Minibinder designs against a DUF1844 domain-containing protein from Actinomycetota

Target sequence: MSLWTPDGERPVPPKQSTTQPSSSPTAAQAAPQSASVRGQGGAAIEVTPELAEALATAGIDVATLSPEQIAEATQMLAEMGRVRQEMLAVPASEIVANHLMGIYELGAIHLGENPPNFAEATIAIEALRAVLDRLSGKFADAEPVLRQALTQLQQVFVELKEQVEARPGSPADESDDPDA

Starting binder: SVEEITREFLESIRPLERWFEAALESSKGGNPEFVRFIEYVYNQLIDLKYTLFEYKIRKELRQ

In silico complex, binder last:
Amino acid sequence: MSLWTPDGERPVPPKQSTTQPSSSPTAAQAAPQSASVRGQGGAAIEVTPELAEALATAGIDVATLSPEQIAEATQMLAEMGRVRQEMLAVPASEIVANHLMGIYELGAIHLGENPPNFAEATIAIEALRAVLDRLSGKFADAEPVLRQALTQLQQVFVELKEQVEARPGSPADESDDPDA
Amino acid sequence: SVEEITREFLESIRPLERWFEAALESSKGGNPEFVRFIEYVYNQLIDLKYTLFEYKIRKELRQ
């Protein structure tokens, strides 16, 4: 079931709730018509291919938009496109490195619990190591920083584990008189 | 410097954020399809903003 396309992972409506049967369900277009094509009853409005695609992705019928709204939406997409281009220039390895620092922080948070949460910290440590090992050499100047972060988590984990295991009856029953 | 990158990036993005936020607020009670479009694009902008900002800061700190 690796190709399940359900409404289950999100309250994404099934196609029937977004497809108004009372609308004309057979209005499929063979090719994108990005010029002066609009639903019945609307003023002729120039719609760029970019806007048409964004509206289709969002499930929005362009016929519901006024000419002023079409113009504003077109401007918004143009400005968004400039920001997106800056993002696309960032190497994927740099974005992954940022997420790995988040995983490091997750591990540190769980080791800092009282008592430390070794089970949850293990998840973070294993994830960080797995990605670093699989993508060894792909992180350029971030790689030594990430490797040091992993080492730090591993060292703290072991130190805390040894402290907990060195205390007989280390559960909350560590009362005032274990030596009495 | 981290302060210079922070100022330059946030100043470059903030007018766009304000425009989308104002457009969303002024569209309340109007066409719900247009409100959904603005929300859709605004959420993408916010995701891009934080990803780019974090990249710029962490990159600078590594140098």

All structures and binding outcomes here are model predictions, and none is a measurement.

Design 1 introduces p.Phe20Tyr/p.Leu45Arg/p.Lys56Asn and ranks far worse than the starting binder, which remains the current lead. The variant cannot be placed reliably on the target. In the lead, binder Phe20 touches target Met76, Leu45 lies against target Met80 and Val83, and Lys56 forms a salt bridge with target Glu86. Adding polarity at a hydrophobic patch and removing an ion pair could both be costly, but the effects cannot be separated.

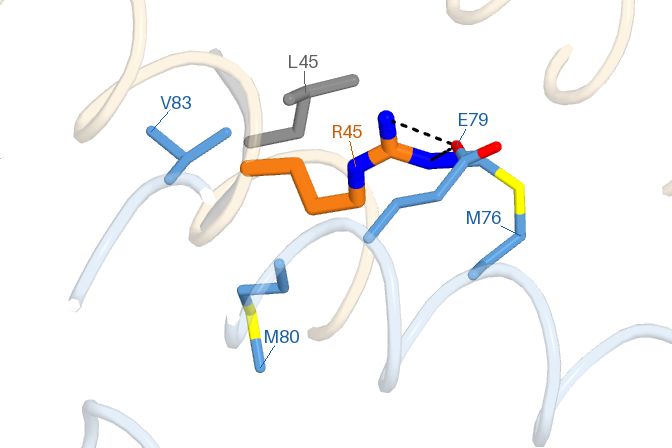
p.Leu45Arg near target Met76, Glu79, Met80 and Val83, with the old side chain gray, the new one orange and target residues blue. In every panel, a dashed line is a polar contact in that particular model; the discussion ignores those that don't recur across predictions.

Design 2, p.Tyr55Trp, is disfavored by the calculation. Binder Tyr55 rests against target Val90 and Glu94, while the tryptophan keeps Val90 and trades Glu94 for Ile95. The binder moves, and although its Arg62 gains a hydrogen bond to target Asn98, its Lys59 and Arg62 lose contacts with target Asp141. The larger ring may not fit without displacing the helix.

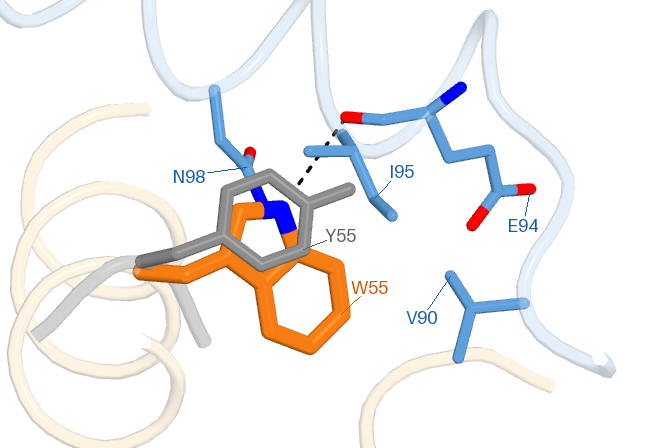
p.Tyr55Trp beside target Val90, Glu94, Ile95 and Asn98, with the old binder overlaid on the new pose.

Design 3 combines p.Phe37Val/p.Tyr40Phe/p.Lys56Arg and ranks worse. Binder Phe37 fills a hydrophobic site made of target Leu51, Leu55, Ile60, Ala73 and Leu77, where valine reaches only Ile60. Phe40 loses the tyrosine's contacts with target Thr57 and Ala58, and Arg56 does not keep the bridge to target Glu86. The underfilled site is a plausible cause, though not an isolated one.

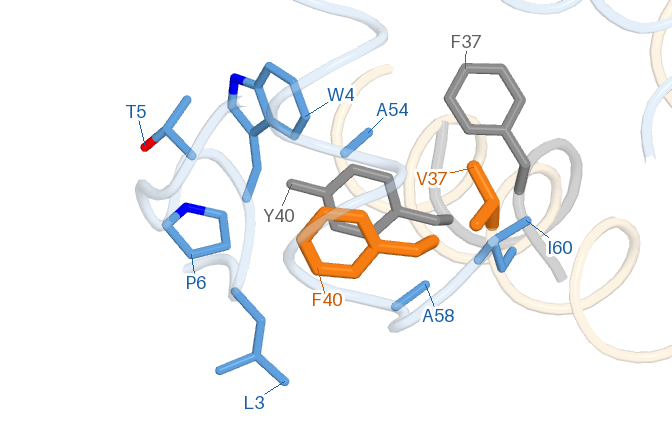
p.Phe37Val/p.Tyr40Phe with target Ala54, Ala58, Ile60 and Leu3 through Pro6.

With p.Leu45Met, design 4 also ranks worse. In the binder's second helix, position 45 keeps target Met80 but exchanges Val83 for Met76 and Glu79. The pose changes, bringing new contacts but pulling binder Ile13 off target Val83 and binder Phe20 off target Met76. Hydrophobicity alone seems insufficient here, and a long, flexible side chain may be a poor fit.

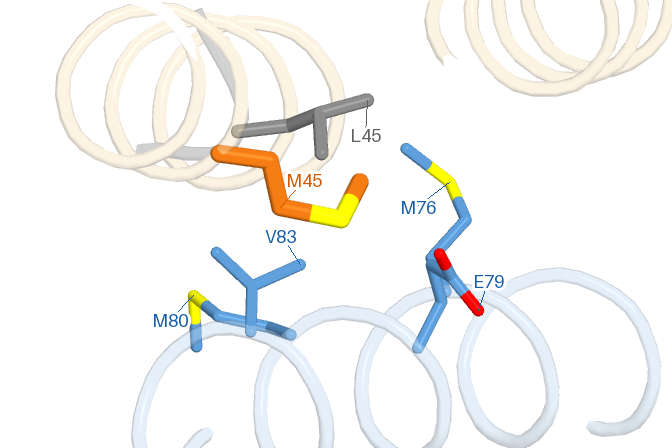
p.Leu45Met among target Met76, Glu79, Met80 and Val83.

Design 5 carries p.Phe34Thr/p.Tyr40Leu/p.Leu45Met and is strongly disfavored. No dependable complex emerges. In the lead, binder Phe34 lies across target Leu65, Gln69 and Glu72, a surface that threonine is probably too small to cover. The ring at binder position 40 is gone too, and Met45 is already unfavorable alone, so the blame may be shared.

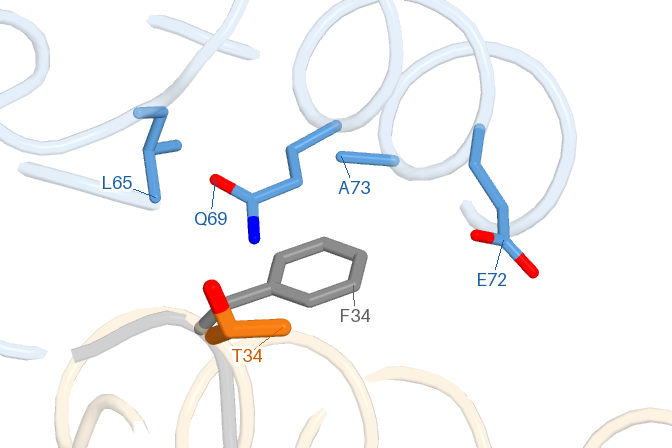
p.Phe34Thr near target Leu65, Gln69, Glu72 and Ala73, with the variant overlaid on the earlier pose.

Design 6, p.Arg58Leu, ranks about level with the current lead and is not kept. Binder Arg58 lies along target Asn98 and Met101 and pairs with Glu105, whereas leucine finds no lasting partner. The binder repositions so that its Val2, Ile5 and Thr6 reach the region of target Val90 and Glu94, which may offset the losses.

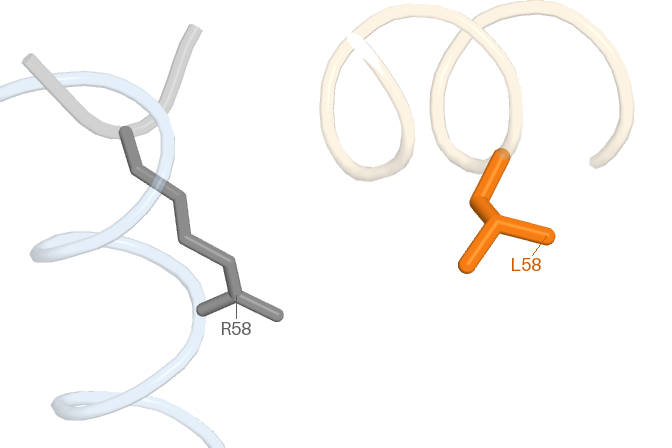
p.Arg58Leu, with the old binder overlaid on the new pose and no target residue near enough to draw.

Design 7 makes the mutation p.Leu45Ile, ranks better and becomes the current lead. Isoleucine keeps target Met80 and touches Glu79 in place of Val83. In the adjusted pose, binder Ala23 meets target Glu72, binder Ser26 hydrogen-bonds to that glutamate, and binder Phe34 reaches target Ala73. Binder Ile13 and Leu16 give up their contacts with target Val83 and Glu79. Since methionine also moves toward Glu79 yet ranks worse, the benefit may come from how a compact, beta-branched side chain seats the helix.

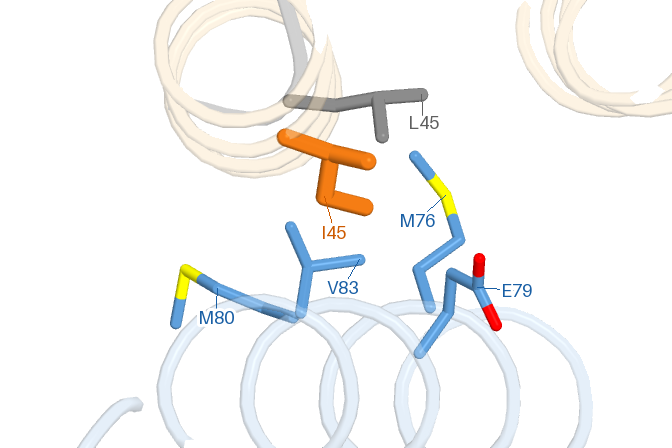
p.Leu45Ile among target Met76, Glu79, Met80 and Val83, with the old binder overlaid on the new pose.

Design 8 adds p.Glu25Lys/p.Phe34Glu/p.Phe53Tyr to the new lead and ranks far worse. Its binding mode is unresolved. In the lead, binder Glu25 has no regular target partner and Phe53 only grazes target Trp4, while Phe34 covers target Leu65, Gln69 and Ala73. Replacing that ring with a charge is the likeliest problem, although the other mutations may contribute.

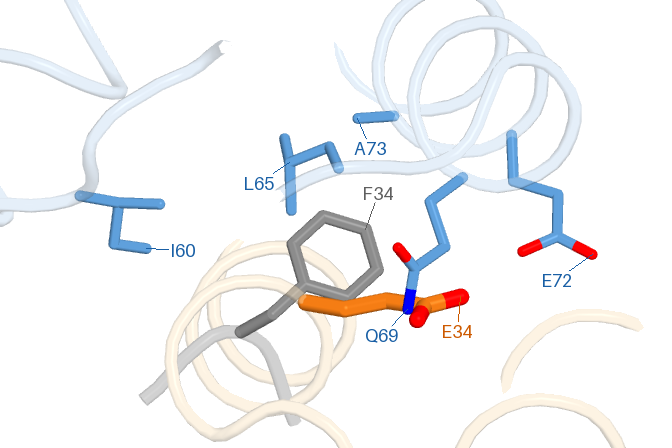
p.Phe34Glu near target Ile60, Leu65, Gln69, Glu72 and Ala73, with the variant overlaid on the earlier pose.

For design 9, p.Leu48Glu, the calculation shows no clear preference, and the lead stands. Binder Leu48 touches target Val83 and Arg84. Glutamate instead forms a salt bridge with Arg84 and lies against Met87 in a shifted pose. The ion pair may roughly repay the lost hydrophobic contact.

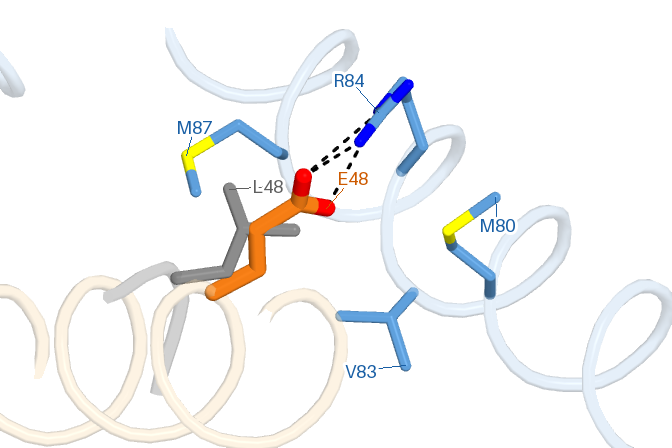
p.Leu48Glu beside target Met80, Val83, Arg84 and Met87.

Design 10, p.Glu21Phe/p.Glu25Ser/p.Phe34Gln, is heavily disfavored by the calculation. The model finds no convincing placement. Neither binder glutamate holds the target in the lead, so suspicion again falls on Phe34. Glutamine is uncharged, which suggests that the missing ring matters more than any added charge.

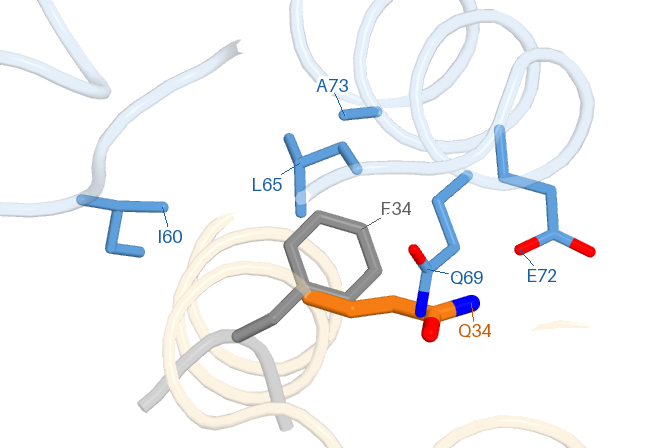
p.Phe34Gln near target Ile60, Leu65, Gln69, Glu72 and Ala73, with the variant overlaid on the earlier pose.

The mutation p.Pro15Lys makes design 11 rank far worse. Position 15 lies in the binder's first helix, and neither residue there engages the target persistently. Yet the pose changes: binder Ala23 and Ser26 leave target Glu72, binder Phe34 leaves target Ala73, and binder Glu3 approaches the like charge of target Asp141. Local contacts do not explain why the binder moves.

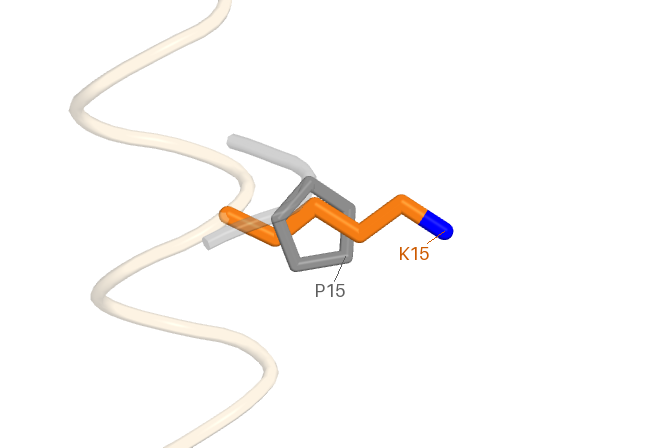
p.Pro15Lys, with the old binder overlaid on the new pose and no target residue within drawing range.

Design 12 brings p.Ala23Arg/p.Ile45Val/p.Leu48Ile, ranks about the same and is set aside. Binder Arg23 adds a salt bridge to target Glu72, Val45 keeps target Glu79 and Met80 while adding Val83, and Ile48 swaps target Arg84 for Met87. Against this, binder Ser26 loses its hydrogen bond to Glu72, and binder Trp19 and Ile38 leave target Gln75 and Met76. Gains and losses may cancel, and another beta-branched residue appears tolerable at position 45.

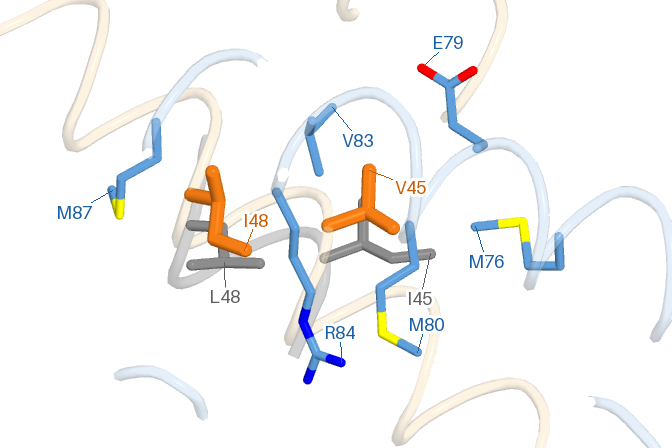
p.Ile45Val/p.Leu48Ile along target Met76, Glu79, Met80, Val83, Arg84 and Met87.

Design 13, with p.Phe9Val/p.Glu25Gln/p.Phe34Ala, ranks far worse. Binder positions 9 and 25 stay free of lasting target contacts, while Ala34 retains target Gln69 but loses Leu65 and Ala73. Binder Ile38 also comes off target Met76. Every replacement of Phe34 accompanies a large drop, pointing to a need for the ring, though none is tested alone.

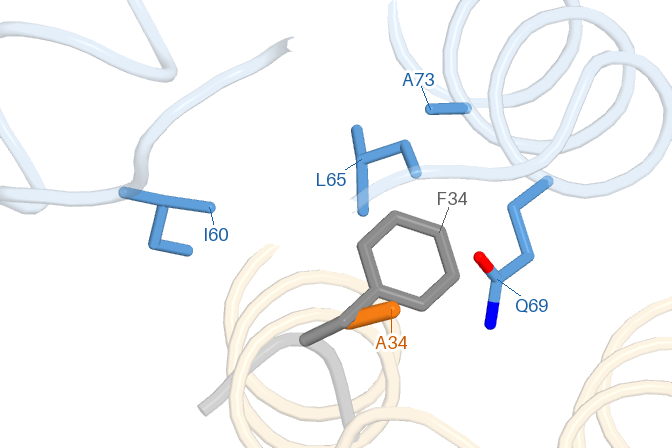
p.Phe34Ala with target Ile60, Leu65, Gln69 and Ala73.

Design 14 joins p.Pro15Lys/p.Asp47Gly/p.Leu48Glu and is favored by the calculation, taking over as the current lead. Binder Glu48 bridges to target Arg84 and touches Met87, while positions 15 and 47 have no persistent target partner before or after. New hydrogen bonds link binder Gln44 to target Arg84 and binder Tyr55 to target Glu94, although binder Arg62 loses its bridge to Glu94. The polar network around Arg84 may help, but Glu48 alone is neutral and Lys15 alone is strongly disfavored. Gly47 is never tested separately, so the gain belongs to the combination.

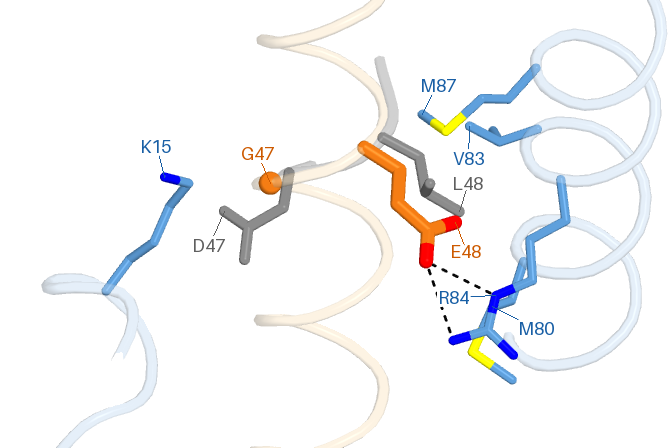
p.Leu48Glu and p.Asp47Gly with target Lys15, Met80, Val83, Arg84 and Met87.

Design 15, p.Ser12Glu, ranks worse than this lead. Binder Ser12 only brushes target Glu79. The glutamate forms a salt bridge with target Arg82 but also sits close to the negative charge of Glu79, and binder Phe20 and Ile45 lose target Met76. Repulsion and looser packing probably outweigh the new ion pair.

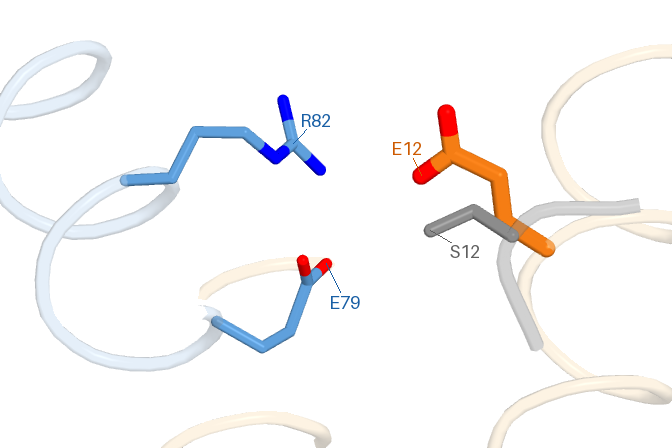
p.Ser12Glu near target Glu79 and Arg82.

In design 16, p.Gln44Ile leaves the ranking essentially unchanged and is not adopted. Isoleucine preserves the contact with target Met80 but cannot hydrogen-bond to Arg84 as glutamine does. Binder Phe37 meanwhile trades target Leu77 for Ala58. The hydrogen bond appears dispensable, perhaps because a nonpolar side chain suits Met80.

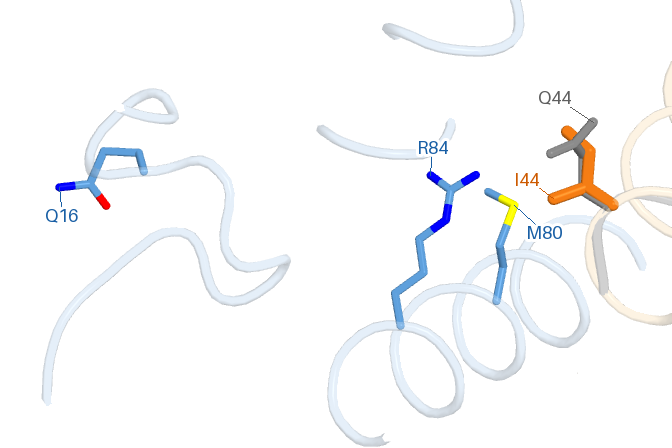
p.Gln44Ile with target Gln16, Met80 and Arg84.

The best design overall is design 14, which carries p.Pro15Lys/p.Leu45Ile/p.Asp47Gly/p.Leu48Glu relative to the start. It ranks better than the starting binder, and its interface is predicted with confidence.

Final binder: SVEEITREFLESIRKLERWFEAALESSKGGNPEFVRFIEYVYNQIIGEKYTLFEYKIRKELRQ

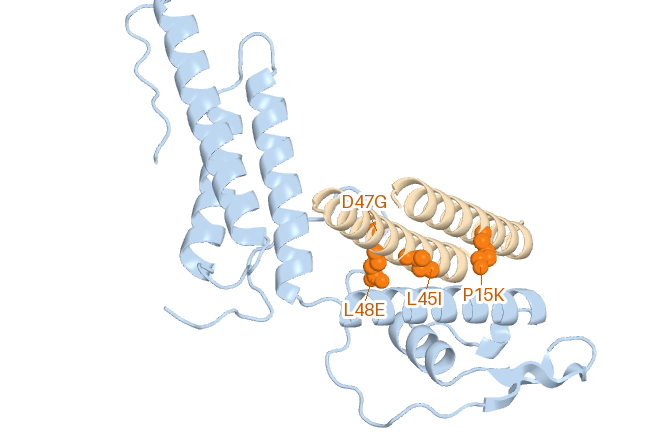
The final complex, with the target pale blue, the binder pale orange and side chains that differ from the start as orange spheres.

The predictions favor a binder that covers the target's hydrophobic surface with well-fitted side chains. Phenylalanine suits binder position 34, over target Leu65, Gln69 and Ala73, and position 37, among target Leu51, Leu55, Ile60 and Leu77, though the evidence for both comes from combined mutations. Binder Phe20, Ile38, Val41 and Ile45 gather around target Met76, and position 45, which also meets Glu79 and Met80, does best with a compact, beta-branched residue. Tyrosine is preferred to tryptophan at binder position 55, beside target Val90 and Glu94.

Polar contacts border this core: binder Ser26 and Ser27 with target Glu72 and Gln69, binder Gln44 and Glu48 with target Arg84, and binder Lys49, Lys56 and Arg58 with target Glu79, Glu86 and Glu105. Those at binder positions 44, 48 and 58 can be exchanged for hydrophobic residues with little predicted change in the backgrounds tested. The calculations argue against small or polar replacements for Phe34, a smaller residue at 37, methionine and probably arginine at 45, and an acid at 12 next to target Glu79. Lys15 is supported only together with Gly47 and Glu48, so even a binder position away from the interface needs judging in context.